# Side-chain replacements in a minibinder for a Stappiaceae ABM domain-containing protein

The target was an ABM domain-containing protein from Stappiaceae.

Target sequence: MTEPCLELVVFKVKDADKARLARRAAQDTVSTYDGFLSWTAYEACEDKGLFADVVLWRDLNAAKAAADKVMKDPGFKAIMAEIDGLVTMSHYQADRTVTADAVAA

Starting binder sequence: MKFETAEEVREAARERYAQYKRQGVEDLDWEMGHLADFYVAMNTEDDGLEPDEVTEAVYEAYRELKEEDQ

Structure prediction before any mutation:
């Protein structure tokens, strides 16, 4: 059993409102892909139009297969049209997760 | 995103290559190939570069940097 693979993409968008709608369509499309676990869509708190996609995949091979597939998927076209700059795009393996003790709260 | 010149694409690709090298990415061929596809998909303006010009600029930068690292 391997730990989930993180795909982290940080990017700038032309129009945040259009990008949000296009991103929903992209999430609906990509959520059907083999090995997909989750996609949390973030926006920078203090930099308008800077977005971060935190996507978890079963493993690196699933993430890479998905990356190849998504570039040909019409459901991804609208978000790609809104991207105005790429800050980073890489895959990561989890090392250690520490969470707050909700019982102690 | 609009790349107006092939040099803009090469410069952007060099920056990504440097980041991937610092990370220790094992399969640079895959990463740079995916990057080329990503840049093509981002480049939607009619008066910019054609898709194959974007792709060639990425691979030209990659080929040159790979040879320098030999």
């Amino acid at each position: 059993m391997t730990e989930p693979c993180l795909e982290l993409v940080v990017f700038k968008v032309k129009d945040a409102d259009k990008a949000r709608l296009a991103r929903r369509a992209a999430q609906d499309t990509v959520s059907t892909y083999d090995g997909f676990l989750s996609w949390t869509a973030y926006e920078a708190c203090e930099d308008k139009g800077l977005f971060a996609d935190v996507v978890l995949w079963r493993d690196l091979n699933a993430a890479k297969a998905a990356a190849d597939k998504v570039m040909k998927d019409p459901g991804f076209k609208a978000i790609m049209a809104e991207i105005d700059g790429l800050v980073t795009m890489s895959h990561y393996q989890a090392d250690r997760t520490v969470t707050a003790d909700a019982v102690a709260a | 995103m609009k790349f107006e010149t092939a040099e803009e694409v090469r410069e952007a690709a060099r920056e990504r290559y440097a980041q991937y090298k610092r990370q220790g990415v094992e399969d640079l061929d895959w990463e740079m190939g995916h990057l080329a596809d990503f840049y093509v998909a981002m480049n939607t303006e009619d008066d910019g570069l054609e898709p194959d010009e974007v792709t060639e600029a990425v691979y030209e930068a990659y080929r040159e940097l790979k040879e320098e690292d030999q």

All structures and binding effects described here were predicted by computation, and none was measured experimentally.

## Glutamate in place of Met1

With glutamate in place of the binder's Met1, the modelled interface was essentially unchanged. Methionine had rested against target Asp84 and Gly85, with a backbone hydrogen bond to Ile83. Glutamate bonded to Asp84 instead, again backbone to backbone, which requires no particular side chain. The starting design remained the running best.

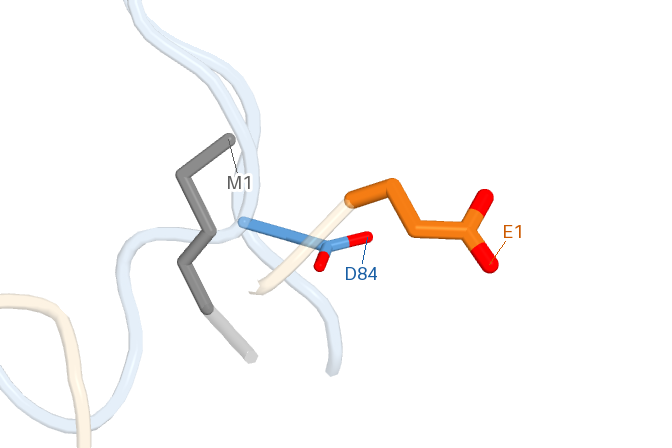
Glutamate (orange) in place of Met1 (gray) near Asp84 of the target (blue), with the old binder superimposed on the new pose. Only one of the repeated predictions is pictured each time, with dashes for its possible hydrogen bonds; the text counts only contacts that most of the models share.

## Aspartate in place of Glu31

The modelled interface deteriorated sharply with aspartate in place of Glu31, in the binder's second helix. Glutamate had only grazed target Lys64 and His91, yet shortening it left the variant without a reliable pose. Such light contacts did not explain the loss.

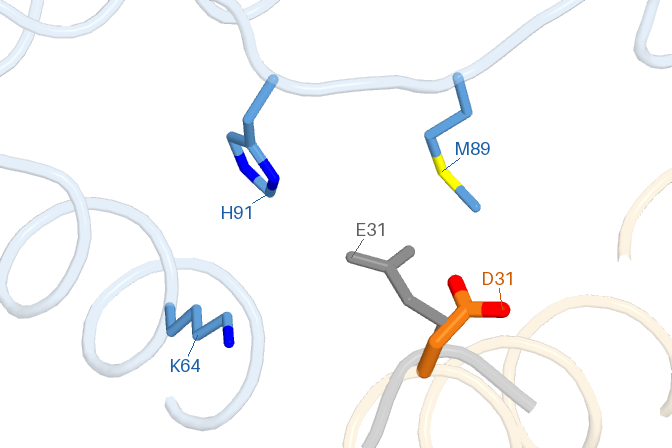
Aspartate in place of Glu31, with target Lys64, Met89 and His91.

## Leucine in place of Phe38

Leucine in place of Phe38, in the second helix, was predicted to be very damaging. The ring had lain against target Met80, Ile83, Leu86 and Met89. Leucine kept the methionines and added Met71 but lost Ile83 and Leu86, and binder Tyr20 lost its hydrogen bond to the Met89 backbone. Phenylalanine's shape probably suited this hydrophobic patch better.

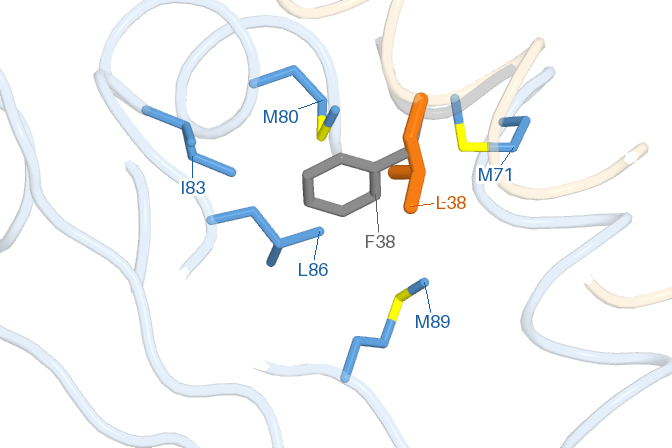
Leucine in place of Phe38, with target Met71, Met80, Ile83, Leu86 and Met89.

## Lysine in place of Glu31

Lysine in place of the binder's Glu31 made the modelled interaction weaker, despite a new hydrogen bond to target His91. A positive charge near target Lys64 may have been unfavorable, although the aspartate result showed that negative charge alone was insufficient.

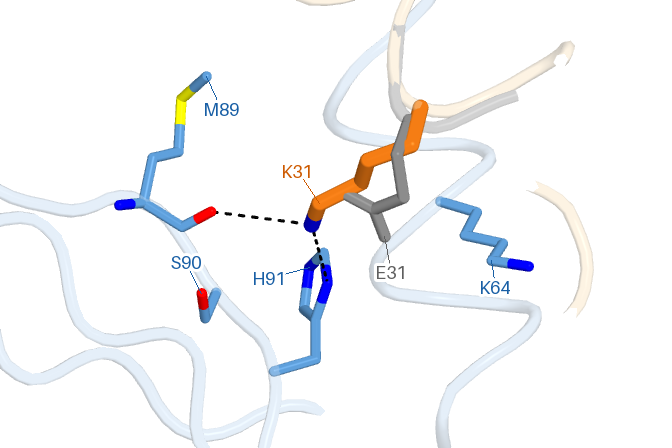
Lysine in place of Glu31, with target Lys64, Met89, Ser90 and His91.

## Tyrosine in place of Gln19

Tyrosine in place of Gln19, in the binder's first helix, was predicted to destabilize the complex severely. Glutamine had hydrogen-bonded to Thr88 on a target strand, whereas the variant could not be placed with confidence. A bulky ring may have fitted poorly where a flexible amide had served.

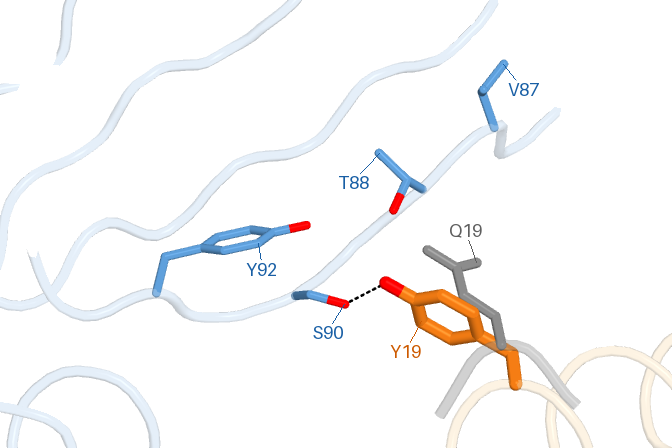
Tyrosine in place of Gln19, with target Val87, Thr88, Ser90 and Tyr92.

## Glycine in place of Ala41

Glycine in place of Ala41, in the second helix, improved the modelled interface and was carried forward in the running best. Alanine had pressed against target Met80, which glycine only brushed, and binder Met1 lost contact with target Gly85. Removing the methyl group may have eased a tight fit, but the contacts did not account for the gain.

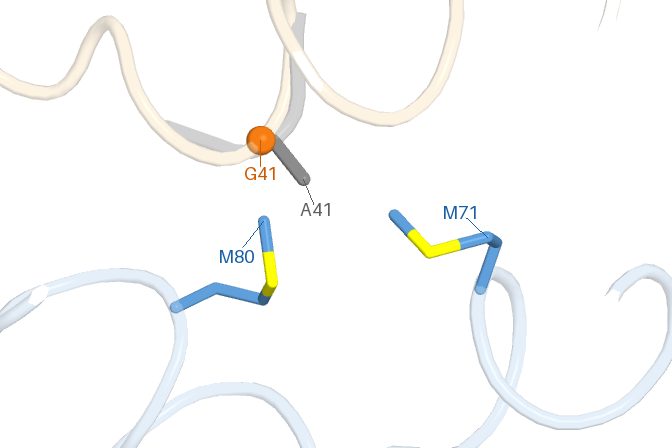
Glycine in place of Ala41, with target Met71 and Met80.

## Glycine in place of Asp37

With glycine in place of the binder's Asp37, the modelled interaction became much weaker. Both residues made only marginal contact with target Met71, leaving no clear explanation at the interface. Another glycine, a turn from Gly41, may have loosened the second helix.

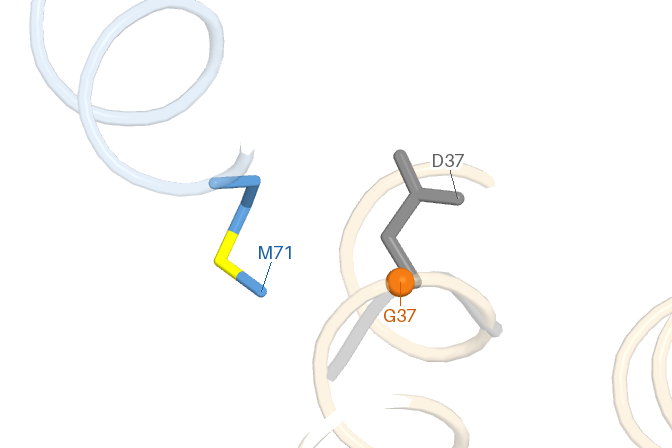
Glycine in place of Asp37, with target Met71.

## Leucine in place of Ala12 and tryptophan in place of Tyr20

Leucine in place of Ala12 and tryptophan in place of Tyr20, both in the first helix, were together predicted to stabilize the complex. Neither residue at position 12 touched the target consistently. Tryptophan kept tyrosine's hydrogen bond to the target's Met89 backbone and added one to Ser90. Binder Asp27 also gained a salt bridge with target Lys64, and binder Asp37 settled against Met71. Neither replacement was tried alone, so credit could not be divided. Both entered the running best.

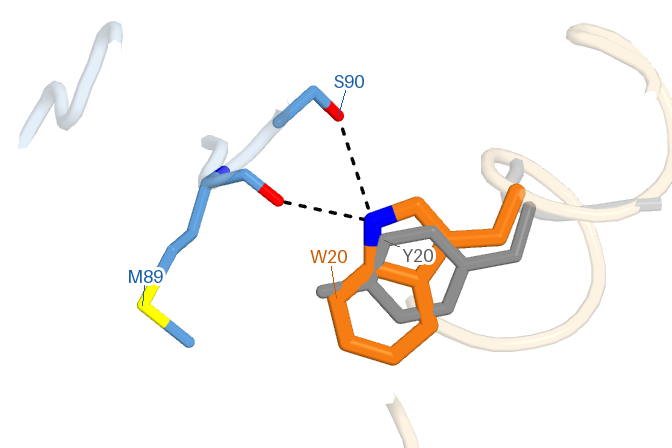
Tryptophan in place of Tyr20, with target Met89 and Ser90.

## Threonine in place of Leu35 and tryptophan in place of Tyr39

Threonine in place of Leu35, combined with tryptophan in place of Tyr39, was predicted to be highly damaging. The original second-helix residues had both skimmed target Leu86, and Leu35 also Met89; neither replacement held a lasting contact. Binder Gln19 and Trp20 lost their hydrogen bonds to target Thr88, Met89 and Ser90, suggesting that the pair had shifted the first helix.

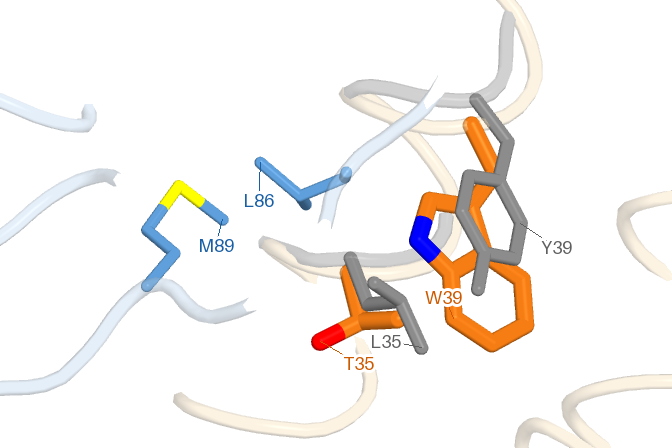
Threonine in place of Leu35 and tryptophan in place of Tyr39, with target Leu86 and Met89.

## Asparagine in place of Arg16

The modelled interface deteriorated with asparagine in place of Arg16, in the first helix. Arginine had lain against target Leu86 and hydrogen-bonded to the Val87 backbone. Asparagine kept only a faint contact with Leu86, and a short polar group was probably a poor neighbor for this hydrophobic residue.

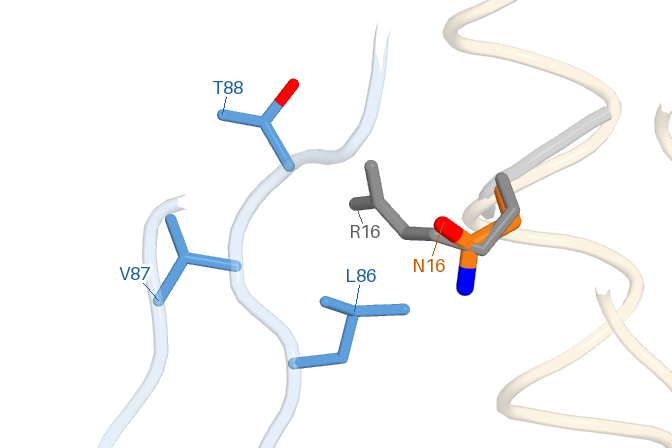
Asparagine in place of Arg16, with target Leu86, Val87 and Thr88.

## Asparagine in place of Met42

Asparagine in place of Met42, late in the second helix, weakened the modelled interaction. Methionine's packing against target Ile83 and Gly85 gave way to hydrogen bonds with the backbone of Met80 and Ile83. These apparently did not repay the lost nonpolar contact and the cost of taking an amide out of water.

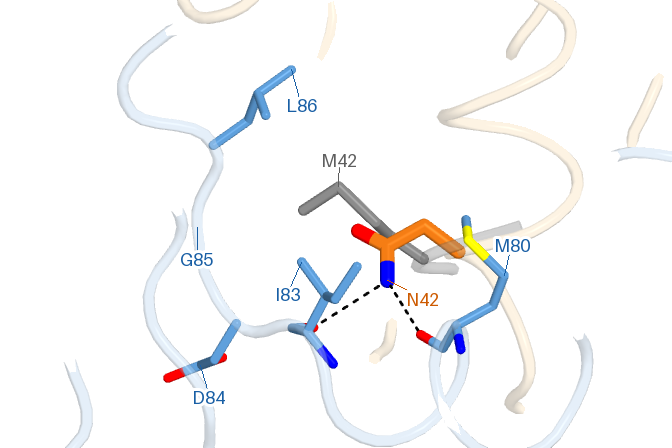
Asparagine in place of Met42, with target Met80, Ile83, Asp84, Gly85 and Leu86.

## Isoleucine in place of Leu35

Isoleucine in place of the binder's Leu35 was predicted to destabilize the complex greatly. Both isomers touched target Leu86 and Met89 only lightly, so the contacts offered no explanation. Like the earlier threonine, isoleucine branches close to the backbone, which may have disturbed the helix or its packing.

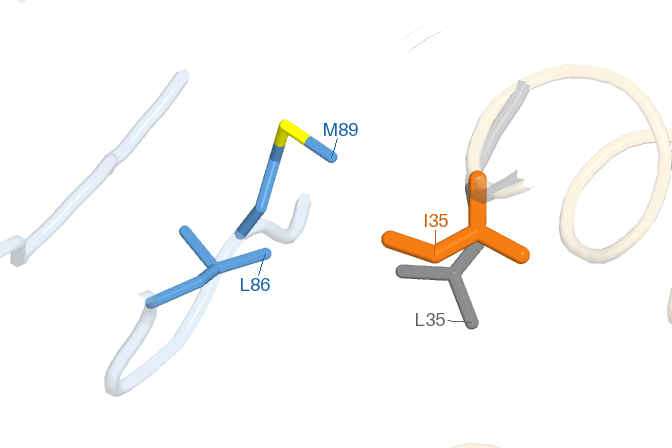
Isoleucine in place of Leu35, with target Leu86 and Met89.

## Leucine in place of Asp27

The modelled interaction was far weaker with leucine in place of Asp27, in the loop between the binder's first two helices. The salt bridge to target Lys64 disappeared, and leucine found no regular partner. New packing of binder Arg16 and Gln19 against target Thr88 did not compensate. Losing the charge, or aspartate's influence on loop shape, may have been responsible.

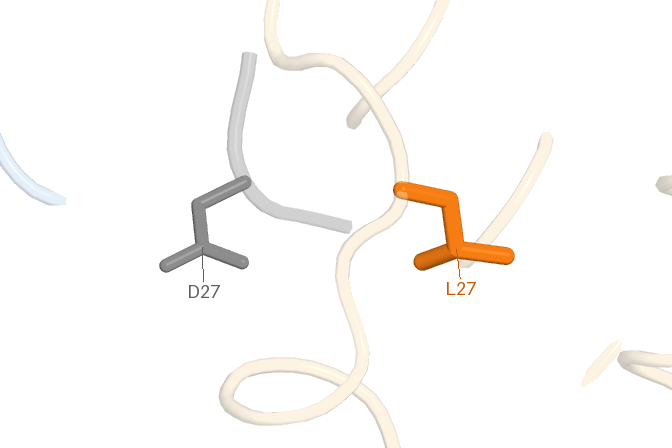
Leucine in place of Asp27, with the old binder superimposed on the new pose and no target residue near enough to draw.

## Methionine in place of Trp30

Methionine in place of Trp30, early in the second helix, was predicted to do severe damage, and no dependable pose emerged. Tryptophan had covered target Lys64, Ala67 and His91 while hydrogen-bonding to Asp68. Methionine has neither the broad ring nor its NH donor, and probably could not anchor this end of the interface.

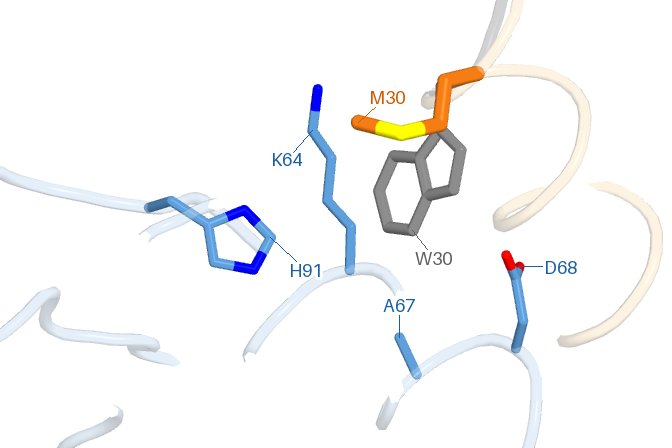
Methionine in place of Trp30, with target Lys64, Ala67, Asp68 and His91, the variant superimposed on the earlier design's pose.

## Asparagine in place of Gln23

Asparagine in place of Gln23, in the first helix, was predicted to destabilize the complex. Glutamine's hydrogen bond to target Ser90 vanished, and no persistent contact succeeded it. The same amide on a shorter side chain apparently could not reach.

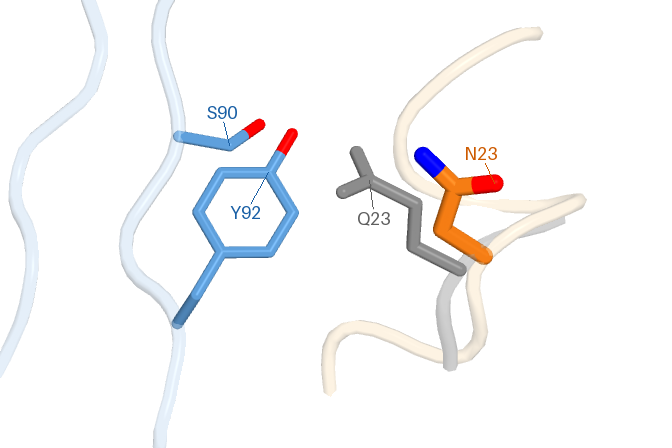
Asparagine in place of Gln23, with target Ser90 and Tyr92.

## Histidine in place of Phe38

With histidine in place of the binder's Phe38, the modelled interface deteriorated badly. Like leucine, it met target Met71, Met80 and Met89 but missed Ile83 and Leu86. Binder Asp27 also lost its salt bridge to Lys64. A smaller, more polar ring seemed a poor match for the patch.

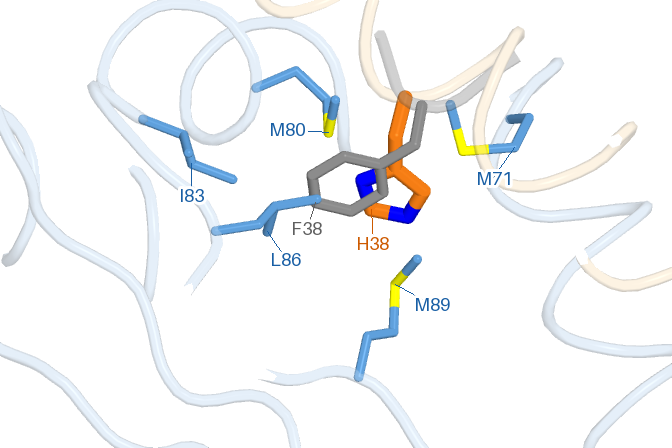
Histidine in place of Phe38, with target Met71, Met80, Ile83, Leu86 and Met89.

## Histidine in place of Glu31 and tyrosine in place of Phe38

Histidine in place of Glu31, together with tyrosine in place of Phe38, greatly weakened the modelled interaction. Position 31 traded glancing contacts with target Met89 and His91 for one with Lys64, while tyrosine gained Met71 but lost Ile83 and Leu86. Binder Arg16, Trp20 and Asp27 lost polar links to target Val87, Ser90 and Lys64, respectively. Either replacement, or both, could have been responsible.

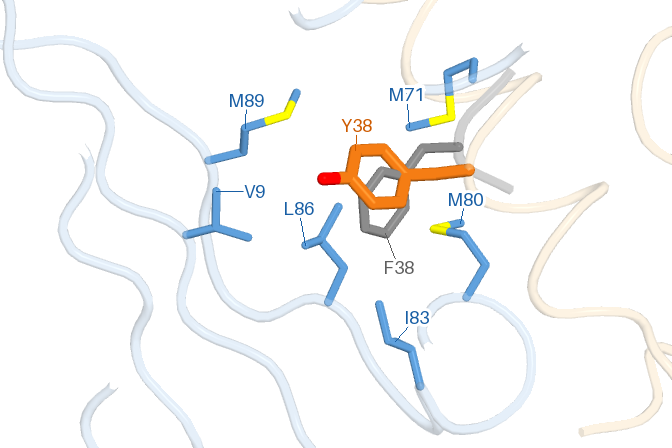
Tyrosine in place of Phe38, with target Val9, Met71, Met80, Ile83, Leu86 and Met89.

## Leucine in place of Arg16

Leucine in place of the binder's Arg16 was predicted to be advantageous and joined the running best. It gave up arginine's hydrogen bond to the target's Val87 backbone and lay lightly along Leu86 through Met89. Binder Gln19 took over that bond, and Glu31 succeeded Asp27 as the partner of target Lys64. Given the asparagine result, nonpolar character probably mattered more here than hydrogen bonding.

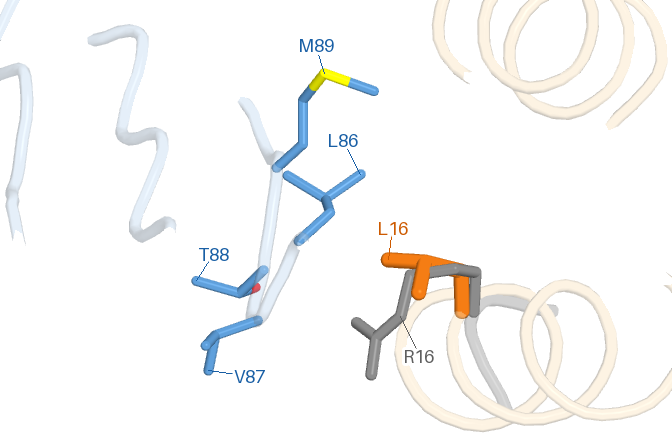
Leucine in place of Arg16, with target Leu86, Val87, Thr88 and Met89.

## Glutamate in place of Phe38

Glutamate in place of the binder's Phe38 made the modelled interface deteriorate. It too contacted target Met71, Met80 and Met89 without Ile83 or Leu86. Binder Trp20, Trp30 and Glu31 lost polar links to target Ser90, Asp68 and Lys64, respectively. The contacts did not explain why a charge in this hydrophobic patch cost less than leucine or histidine had in earlier designs.

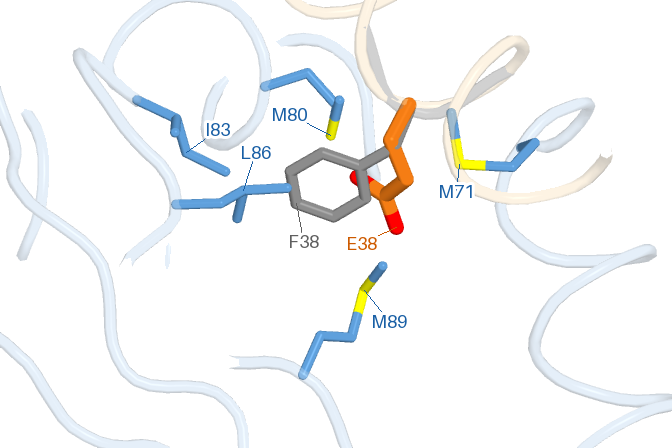
Glutamate in place of Phe38, with target Met71, Met80, Ile83, Leu86 and Met89.

## The resulting design and what the target favored

The best design overall carried Leu12, Leu16, Trp20 and Gly41. Its interface was confidently modelled, and its predicted interaction was much stronger than that of the starting binder.

Final binder sequence: MKFETAEEVRELARELYAQWKRQGVEDLDWEMGHLADFYVGMNTEDDGLEPDEVTEAVYEAYRELKEEDQ

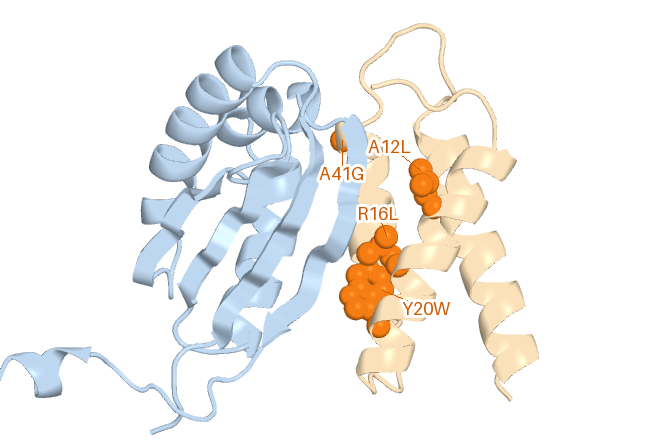
The final complex, with the target in pale blue, the binder in pale orange and the side chains that differ from the start as orange spheres.

The predictions favored a hydrophobic center on the binder's second helix. Phe38 spanned target Met80, Ile83, Leu86 and Met89, and every substitute lost Ile83 and Leu86. Beside it, nonpolar Met42 covered Ile83 and Gly85, while His34, never varied, lay against Ala67, Met71 and Met89. Trp30 supplied a large ring and a donor for target Asp68, with acidic Glu31 pairing with Lys64.

Along the target strand from Val87 to Ser90, the predictions favored hydrogen-bonding side chains with enough reach, namely binder Gln19, Trp20 and Gln23, alongside nonpolar Leu16.

They argued against shortening binder Gln23 or Glu31, a positive charge at 31, a bulky ring at 19, and asparagine at 16 or 42. Glycine was favored at 41 but not at 37. Binder Asp27, Leu35 and Asp37 were best left alone, since even residues with light or shifting target contacts proved costly to replace in the models.